Designing a minibinder against urease accessory protein UreD

The surface covered by this binder on UreD, a urease accessory protein from Micrococcales, comprised a largely nonpolar N-terminal segment, a proline-rich loop, and neighboring strands bearing aromatic and charged side chains. All structures and binding outcomes described here came from computational prediction, not measurement.

Target sequence: MVSLPAILTPHAVTVRRLTGEGAHGPVHAGPVTLRRVRVEATTRLVRDRTGAETTSTARLFTRPEHGPVPPGSLVLLDEGTALERWATVISAAHQYTPPAPEHYDHALT

Starting binder, a helical protein of 79 residues: SEAERRELAAEFRAFLQDFYRQMPGGEEFAERVRKISDERLLGKADEYWRAMTEAKEKGIGEPEAIRELAEKYNAILSQ

Co-folded model of the target and the binder:
Amino acid sequence: MVSLPAILTPHAVTVRRLTGEGAHGPVHAGPVTLRRVRVEATTRLVRDRTGAETTSTARLFTRPEHGPVPPGSLVLLDEGTALERWATVISAAHQYTPPAPEHYDHALT
Amino acid sequence: SEAERRELAAEFRAFLQDFYRQMPGGEEFAERVRKISDERLLGKADEYWRAMTEAKEKGIGEPEAIRELAEKYNAILSQ
């Protein structure tokens, strides 16, 4: 398995993975820090989990060993800065086309 | 630190050499990657990733996108 080199994934994020639906809406797991990820500020139109077009303002690239971060999960961006915010995962795509490195590409609000 | 940068460069260099060696005729490009300084190699990492993600977003067939990426990156490293 070819891994993304560390220079390409210099960031860390905190995620709260969506685990289900409760009486009061979505249920998320506790916070987990994912290290060696890549965050990019990129505005683009994407389709959400219902098929509707929506605007994404950030992308999160993760490694296979990080495990899934399903749509509806929360991602803390820009932690410790004035721009700190929780974003929601709109979509996730598994990218695996050798010789390109395997990774997951997440569109975030 | 200088030691950390050396490790980052070594990993990225190995990654690119492996990438090129999986392509027909790629050994020549892998050899060029071997000769580039650590600083220059690390300085081009973001350009490599953006080129790869842009190629994927255009929907170009995977072999063509990978070949185009390799050619773009090789041009960048030749500067």
């Amino acid at each position: 398995m070819v891994s993304l080199p560390a220079i390409l994934t210099p960031h860390a994020v905190t995620v709260r993975r969506l685990t289900g639906e409760g009486a009061h809406g979505p249920v998320h797991a506790g916070p987990v820090t994912l290290r060696r990820v890549r965050v990019e500020a990129t505005t683009r139109l994407v389709r959400d989990r219902t098929g509707a077009e929506t605007t994404s303002t950030a992308r999160l690239f993760t490694r296979p060993e990080h495990g899934p971060v399903p749509p509806g999960s929360l991602v803390l961006l820009d932690e410790g800065t004035a721009l700190e915010r929780w974003a929601t995962v709109i979509s996730a795509a598994h990218q695996y086309t050798p010789p390109a490195p395997e990774h997951y590409d997440h569109a975030l609000t | 630190s200088e030691a950390e940068r050396r490790e980052l460069a070594a990993e990225f260099r190995a990654f690119l050499q492996d990438f090129y060696r999986q392509m027909p005729g790629g050994e020549e490009f892998a050899e060029r990657v071997r000769k580039i300084s650590d600083e220059r190699l690390l300085g081009k990492a973001d350009e490599y990733w953006r080129a790869m993600t842009e190629a994927k977003e255009k929907g170009i067939g995977e072999p063509e996108a990978i070949r185009e990426l390799a050619e773009k990156y090789n041009a960048i490293l030749s500067q």

The binder's first helix lay across the N-terminal segment and the loop, its third reached the strands, and its fourth touched the loop. Each candidate was made from the baseline, the best design up to that point, and compared with it.

The first candidate had isoleucine in place of Phe12 and lysine in place of Glu62; predicted affinity fell sharply. Phe12 had rested against target Pro5, Ile7 and Leu8, and Glu62 against target Thr97. No reliable pose emerged, so lost aromatic packing was only a possible cause.

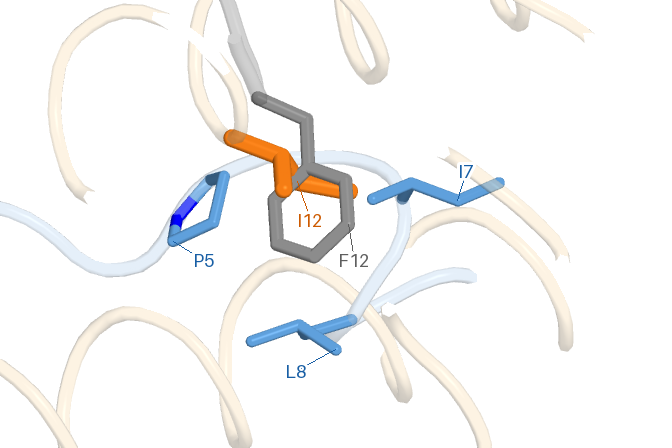
Isoleucine (orange) in place of Phe12 (gray), overlaid on the earlier pose, with target Pro5, Ile7 and Leu8 (blue). Only one of the repeated predictions is pictured each time, with dashes for its possible hydrogen bonds; a bond that most other predictions lack is treated as absent in the text.

With alanine in place of Glu11 and asparagine in place of Glu62, modelled binding was greatly diminished. Glu11 had touched target Pro5 and hydrogen-bonded to the backbone of target Ala6. The binder shifted, leaving alanine grazing target Pro99 and Ala100 and asparagine without a steady partner. That hydrogen bond may have held the first helix in register.

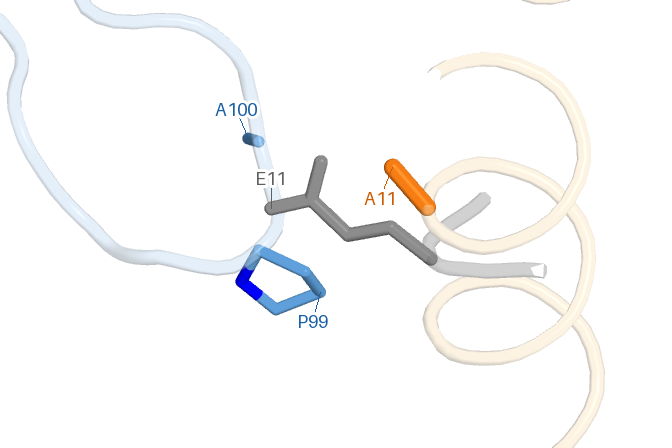
Alanine in place of Glu11, overlaid in the new pose, with target Pro99 and Ala100.

The computed verdict on glutamine in place of Lys56 and leucine in place of Glu62 was improved binding. Glutamine gave up lysine's hydrogen bond to target His103 and only brushed the surface. Leucine kept the contact with target Thr97, whose methyl group may suit a nonpolar neighbor. Both replacements entered the baseline, their contributions unresolved.

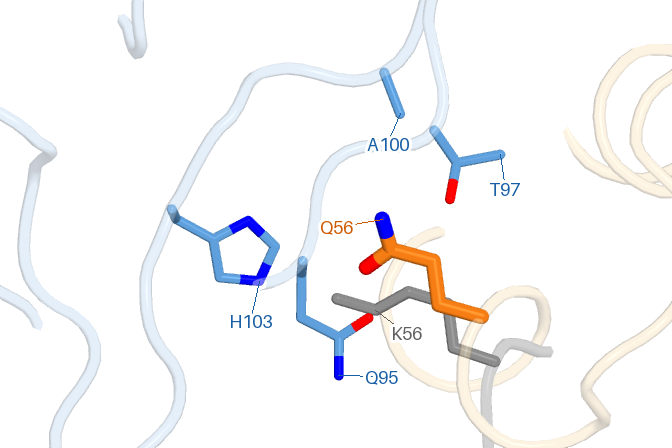
Glutamine in place of Lys56, with target Gln95, Thr97, Ala100 and His103.

The model estimated that arginine in place of Leu8 and tyrosine in place of Phe19 diminished binding. Arginine still met target Ala6 but lost target Ile7, a natural partner for leucine, which may explain the decline. Tyrosine retained the contact with target Pro99, while binder Asp18 left target Val2.

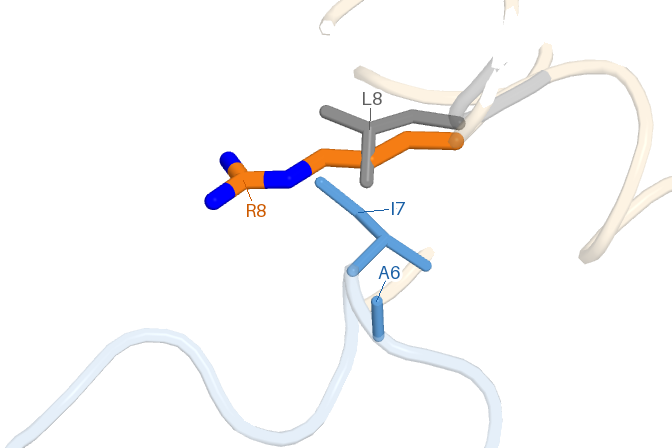
Arginine in place of binder Leu8, with target Ala6 and Ile7.

Given isoleucine in place of Phe15 and tyrosine in place of Asp46, the binder was predicted to hold far more loosely. Phe15 had bridged target Val2, Pro5 and Pro101, and Asp46 had formed a salt bridge with target Arg38. Losing either could explain why the binder could not be placed reliably.

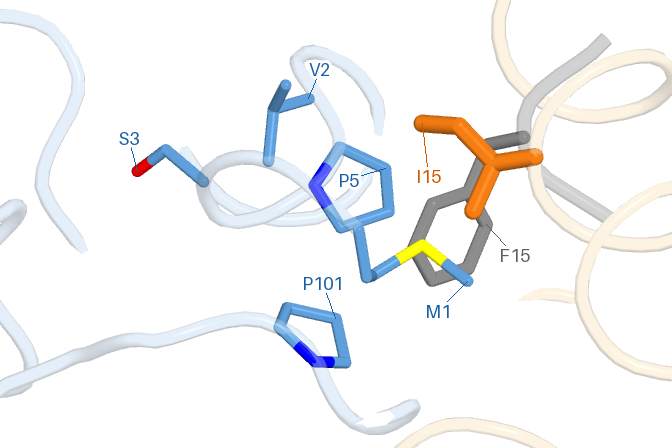
Isoleucine in place of Phe15, with target Val2, Pro5 and Pro101.

Another candidate carried isoleucine in place of Phe19 and tyrosine in place of Ala45; computed affinity dropped far below the baseline, with no dependable pose. Phe19 had contacted target Pro99, and Ala45 had sat against target Ile7, where there was perhaps no room for a ring.

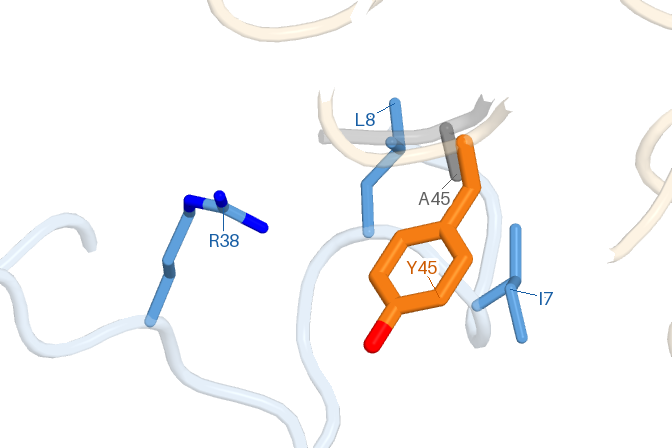
Tyrosine in place of Ala45, with target Ile7, Leu8 and Arg38.

With valine in place of Glu11 and lysine in place of Leu42, predicted binding was severely diminished and the pose uncertain. Valine cannot reproduce glutamate's hydrogen bond to target Ala6, and lysine brought charge where leucine had covered target Ile7. Either might have been costly.

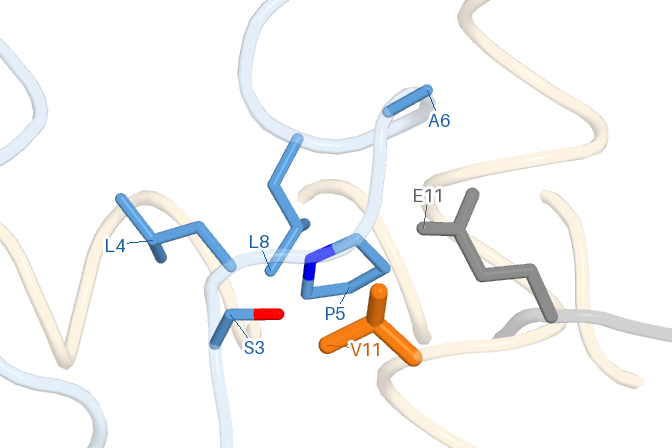
Valine in place of Glu11, overlaid on the earlier pose, with target Pro5 and Ala6.

The modelled verdict on isoleucine in place of Phe19 and proline in place of Gly61 was improved binding, and both were carried forward. Isoleucine still met target Pro99, suggesting that tyrosine in place of Ala45 had caused the earlier collapse. Neither glycine nor proline steadily touched the target, though proline may have stiffened its loop. Binder Trp49 took over from Met52 against target Pro101.

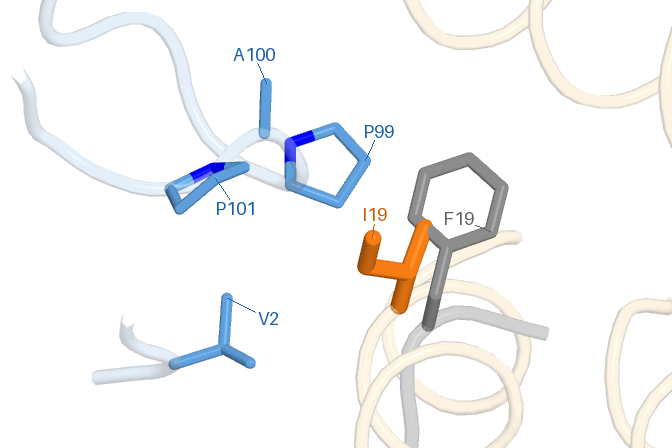
Isoleucine in place of Phe19, with target Val2, Pro99, Ala100 and Pro101.

The model estimated that serine in place of Glu2, glutamine in place of Leu8 and phenylalanine in place of Tyr73 left binding about the same, so the baseline stood. Binder positions 2 and 73 remained off the interface. Glutamine only grazed target Ile7, where leucine had covered target Ala6 and Ile7, so lost packing alone seemed insufficient to explain the earlier arginine result.

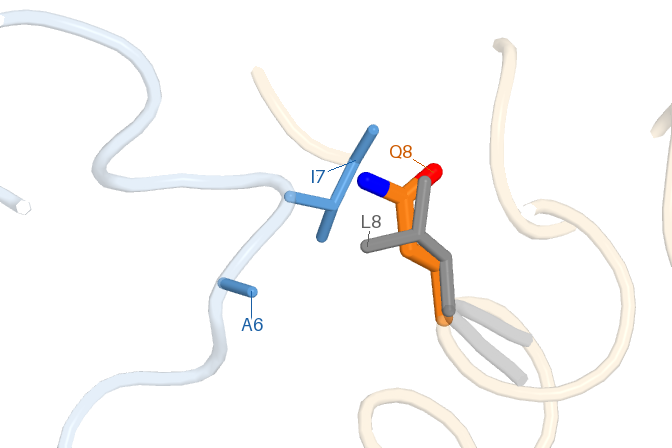
Glutamine in place of binder Leu8, with target Ala6 and Ile7.

Given serine in place of Glu2, lysine in place of Asp18 and methionine in place of Tyr48, the binder was predicted to hold more tightly, and it became the baseline. The contacts did not explain this: lysine touched target Val2 less than aspartate had, and the other positions had no steady target partner before or after.

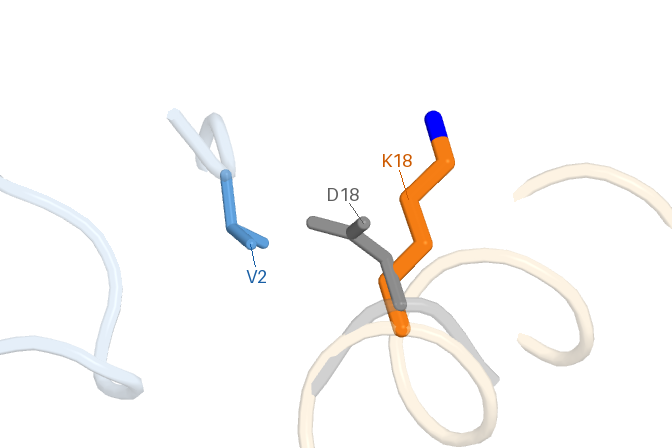
Lysine in place of Asp18, with target Val2.

The next candidate had tyrosine in place of Phe15 and proline in place of Arg50; predicted affinity decreased steeply. Tyrosine kept target Val2, Pro5 and Pro101, losing Ser3. Proline removed the salt bridge to target Glu40 and, lacking a backbone amide hydrogen, may have disturbed the third helix. Adjacent binder Trp49 lost target Pro101.

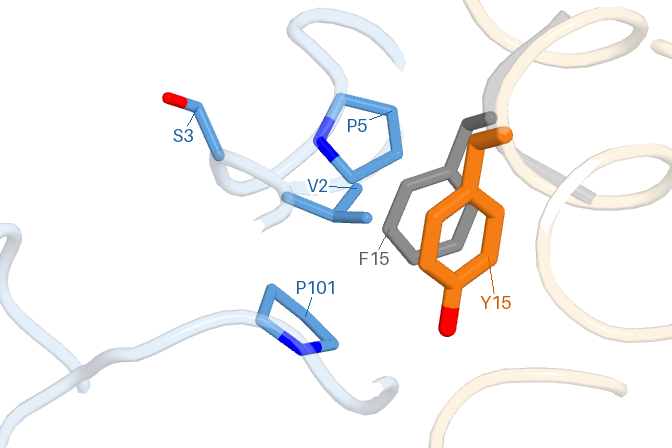
Tyrosine in place of Phe15, with target Val2, Ser3, Pro5 and Pro101.

With lysine in place of Arg5 and tyrosine in place of Phe15, modelled binding was roughly preserved, and neither was kept. Lysine dropped a glancing contact with target Ile7, and the aromatic ring exchanged target Ser3 for target Leu8. Tyrosine thus appeared tolerable, implicating proline in the preceding loss.

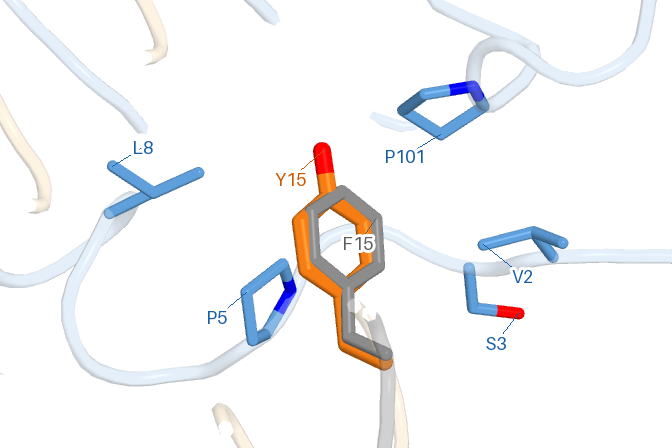
Tyrosine in place of Phe15, with target Val2, Pro5, Leu8 and Pro101.

The computed verdict on tryptophan in place of Phe12, leucine in place of Trp49 and threonine in place of Gln56 was greatly reduced binding, without a trustworthy pose. Trp49 had spanned target Leu4, Leu8, Arg38, Phe61, Pro101 and His103, probably too broad a patch for leucine. The new tryptophan may have crowded target Pro5 and Ile7, whereas Gln56 had been peripheral.

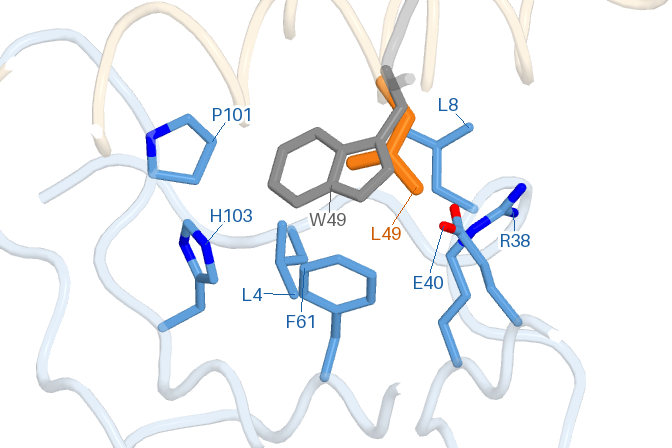
Leucine in place of Trp49, with target Leu4, Leu8, Arg38, Phe61, Pro101 and His103.

The model estimated that alanine in place of Glu11, glutamate in place of Lys18 and tyrosine in place of Trp49 sharply diminished binding, leaving the pose unresolved. Lys18 had merely brushed target Val2, so the likelier causes were removing the hydrogen bond to target Ala6 and shrinking the central ring.

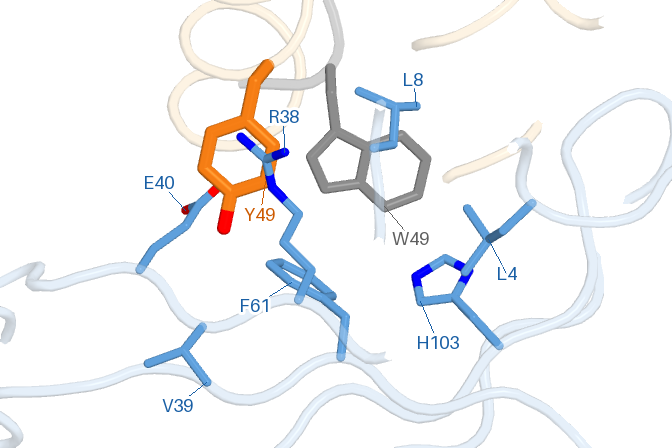
Tyrosine in place of Trp49, overlaid on the earlier pose, with target Leu4, Leu8, Arg38 and Phe61.

Given isoleucine in place of Glu11 and tyrosine in place of Ile19, the binder was expected to hold far more loosely. The pose shifted: position 11 moved from target Pro5 and Ala6 to target Val2 and Pro101, while position 19 lost target Val2 and Pro99. This again suggested an anchoring role for glutamate.

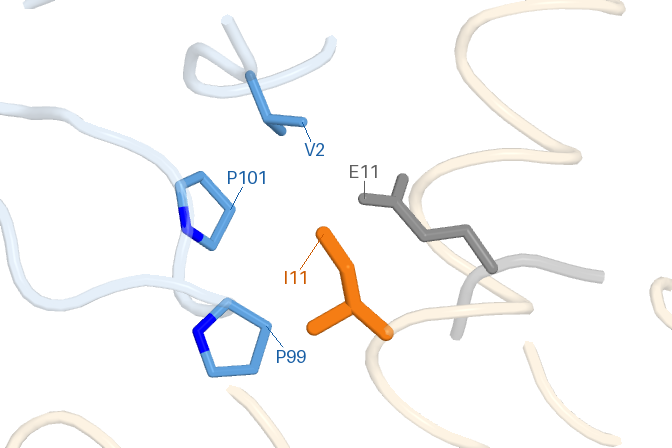
Isoleucine in place of Glu11, overlaid in the new pose, with target Val2, Pro99 and Pro101.

A further candidate carried tyrosine in place of Trp49 and alanine in place of Glu57; computed affinity fell far below the baseline. Tyrosine retained target Leu4, Leu8, Arg38 and Phe61 but missed Pro101 and His103. Alanine abolished salt bridges to target Arg44 and Arg59, so both packing and charge pairing may have contributed.

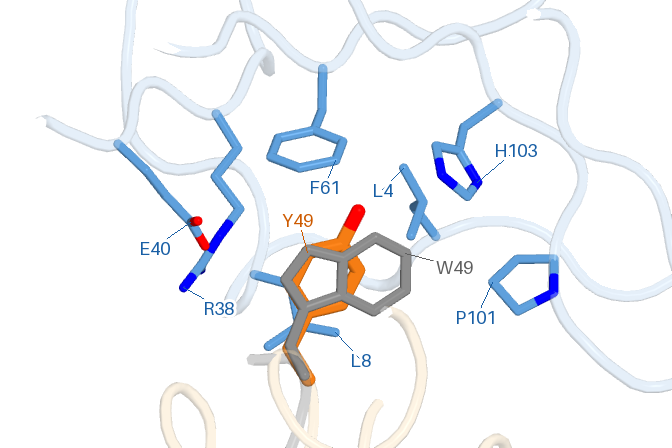
Tyrosine in place of Trp49, with target Leu4, Leu8, Arg38, Phe61, Pro101 and His103.

With isoleucine in place of both Phe12 and Gln22, predicted binding was greatly diminished. Position 22 still met target Pro99, but position 12 lost target Pro5 and Ile7, and binder Glu11 lost its hydrogen bond. The shorter, branched side chain at position 12 probably failed to seat the first helix.

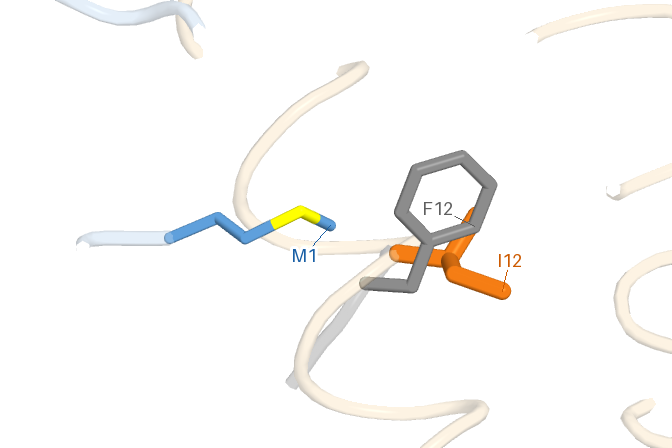
Isoleucine in place of Phe12, overlaid in the new pose, with target Met1.

The best design was the baseline carrying Ser2, Lys18, Ile19, Met48, Gln56, Pro61 and Leu62. It was predicted to bind far better than the start, through a confidently modelled interface.

Final sequence: SSAERRELAAEFRAFLQKIYRQMPGGEEFAERVRKISDERLLGKADEMWRAMTEAQEKGIPLPEAIRELAEKYNAILSQ

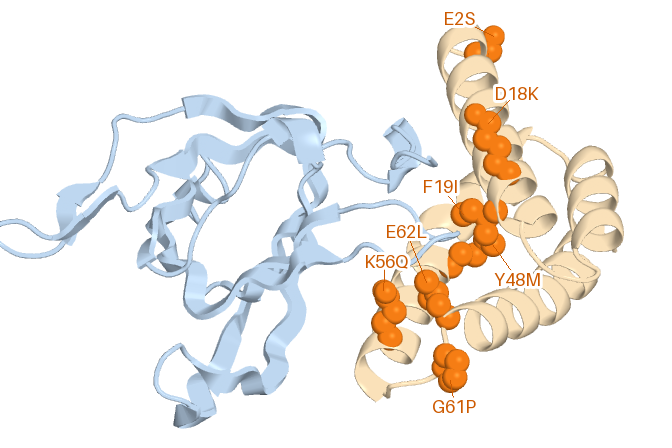
The final complex, with the target pale blue, the binder pale orange and the changed side chains as orange spheres.

Overall, the predictions favored conserving the core of the interface and adjusting its margins, although replacements always came in groups, so individual roles remained inferences. On the binder's first helix, they favored glutamate at 11 for the backbone of target Ala6, phenylalanine at 12, and phenylalanine or tyrosine at 15 against the target's prolines. On the third, they favored the broad ring of Trp49, nonpolar Leu42 and small Ala45 against target Ile7, and charged Asp46, Arg50 and Glu57 opposite target Arg38, Glu40 and the Arg44 and Arg59 pair. Aliphatic side chains at binder positions 19 and 62 suited the target's loop. The predictions argued against shrinking the core aromatics, making Glu11 nonpolar, putting bulk or charge beside target Ile7, removing salt bridges, or placing proline within the third helix.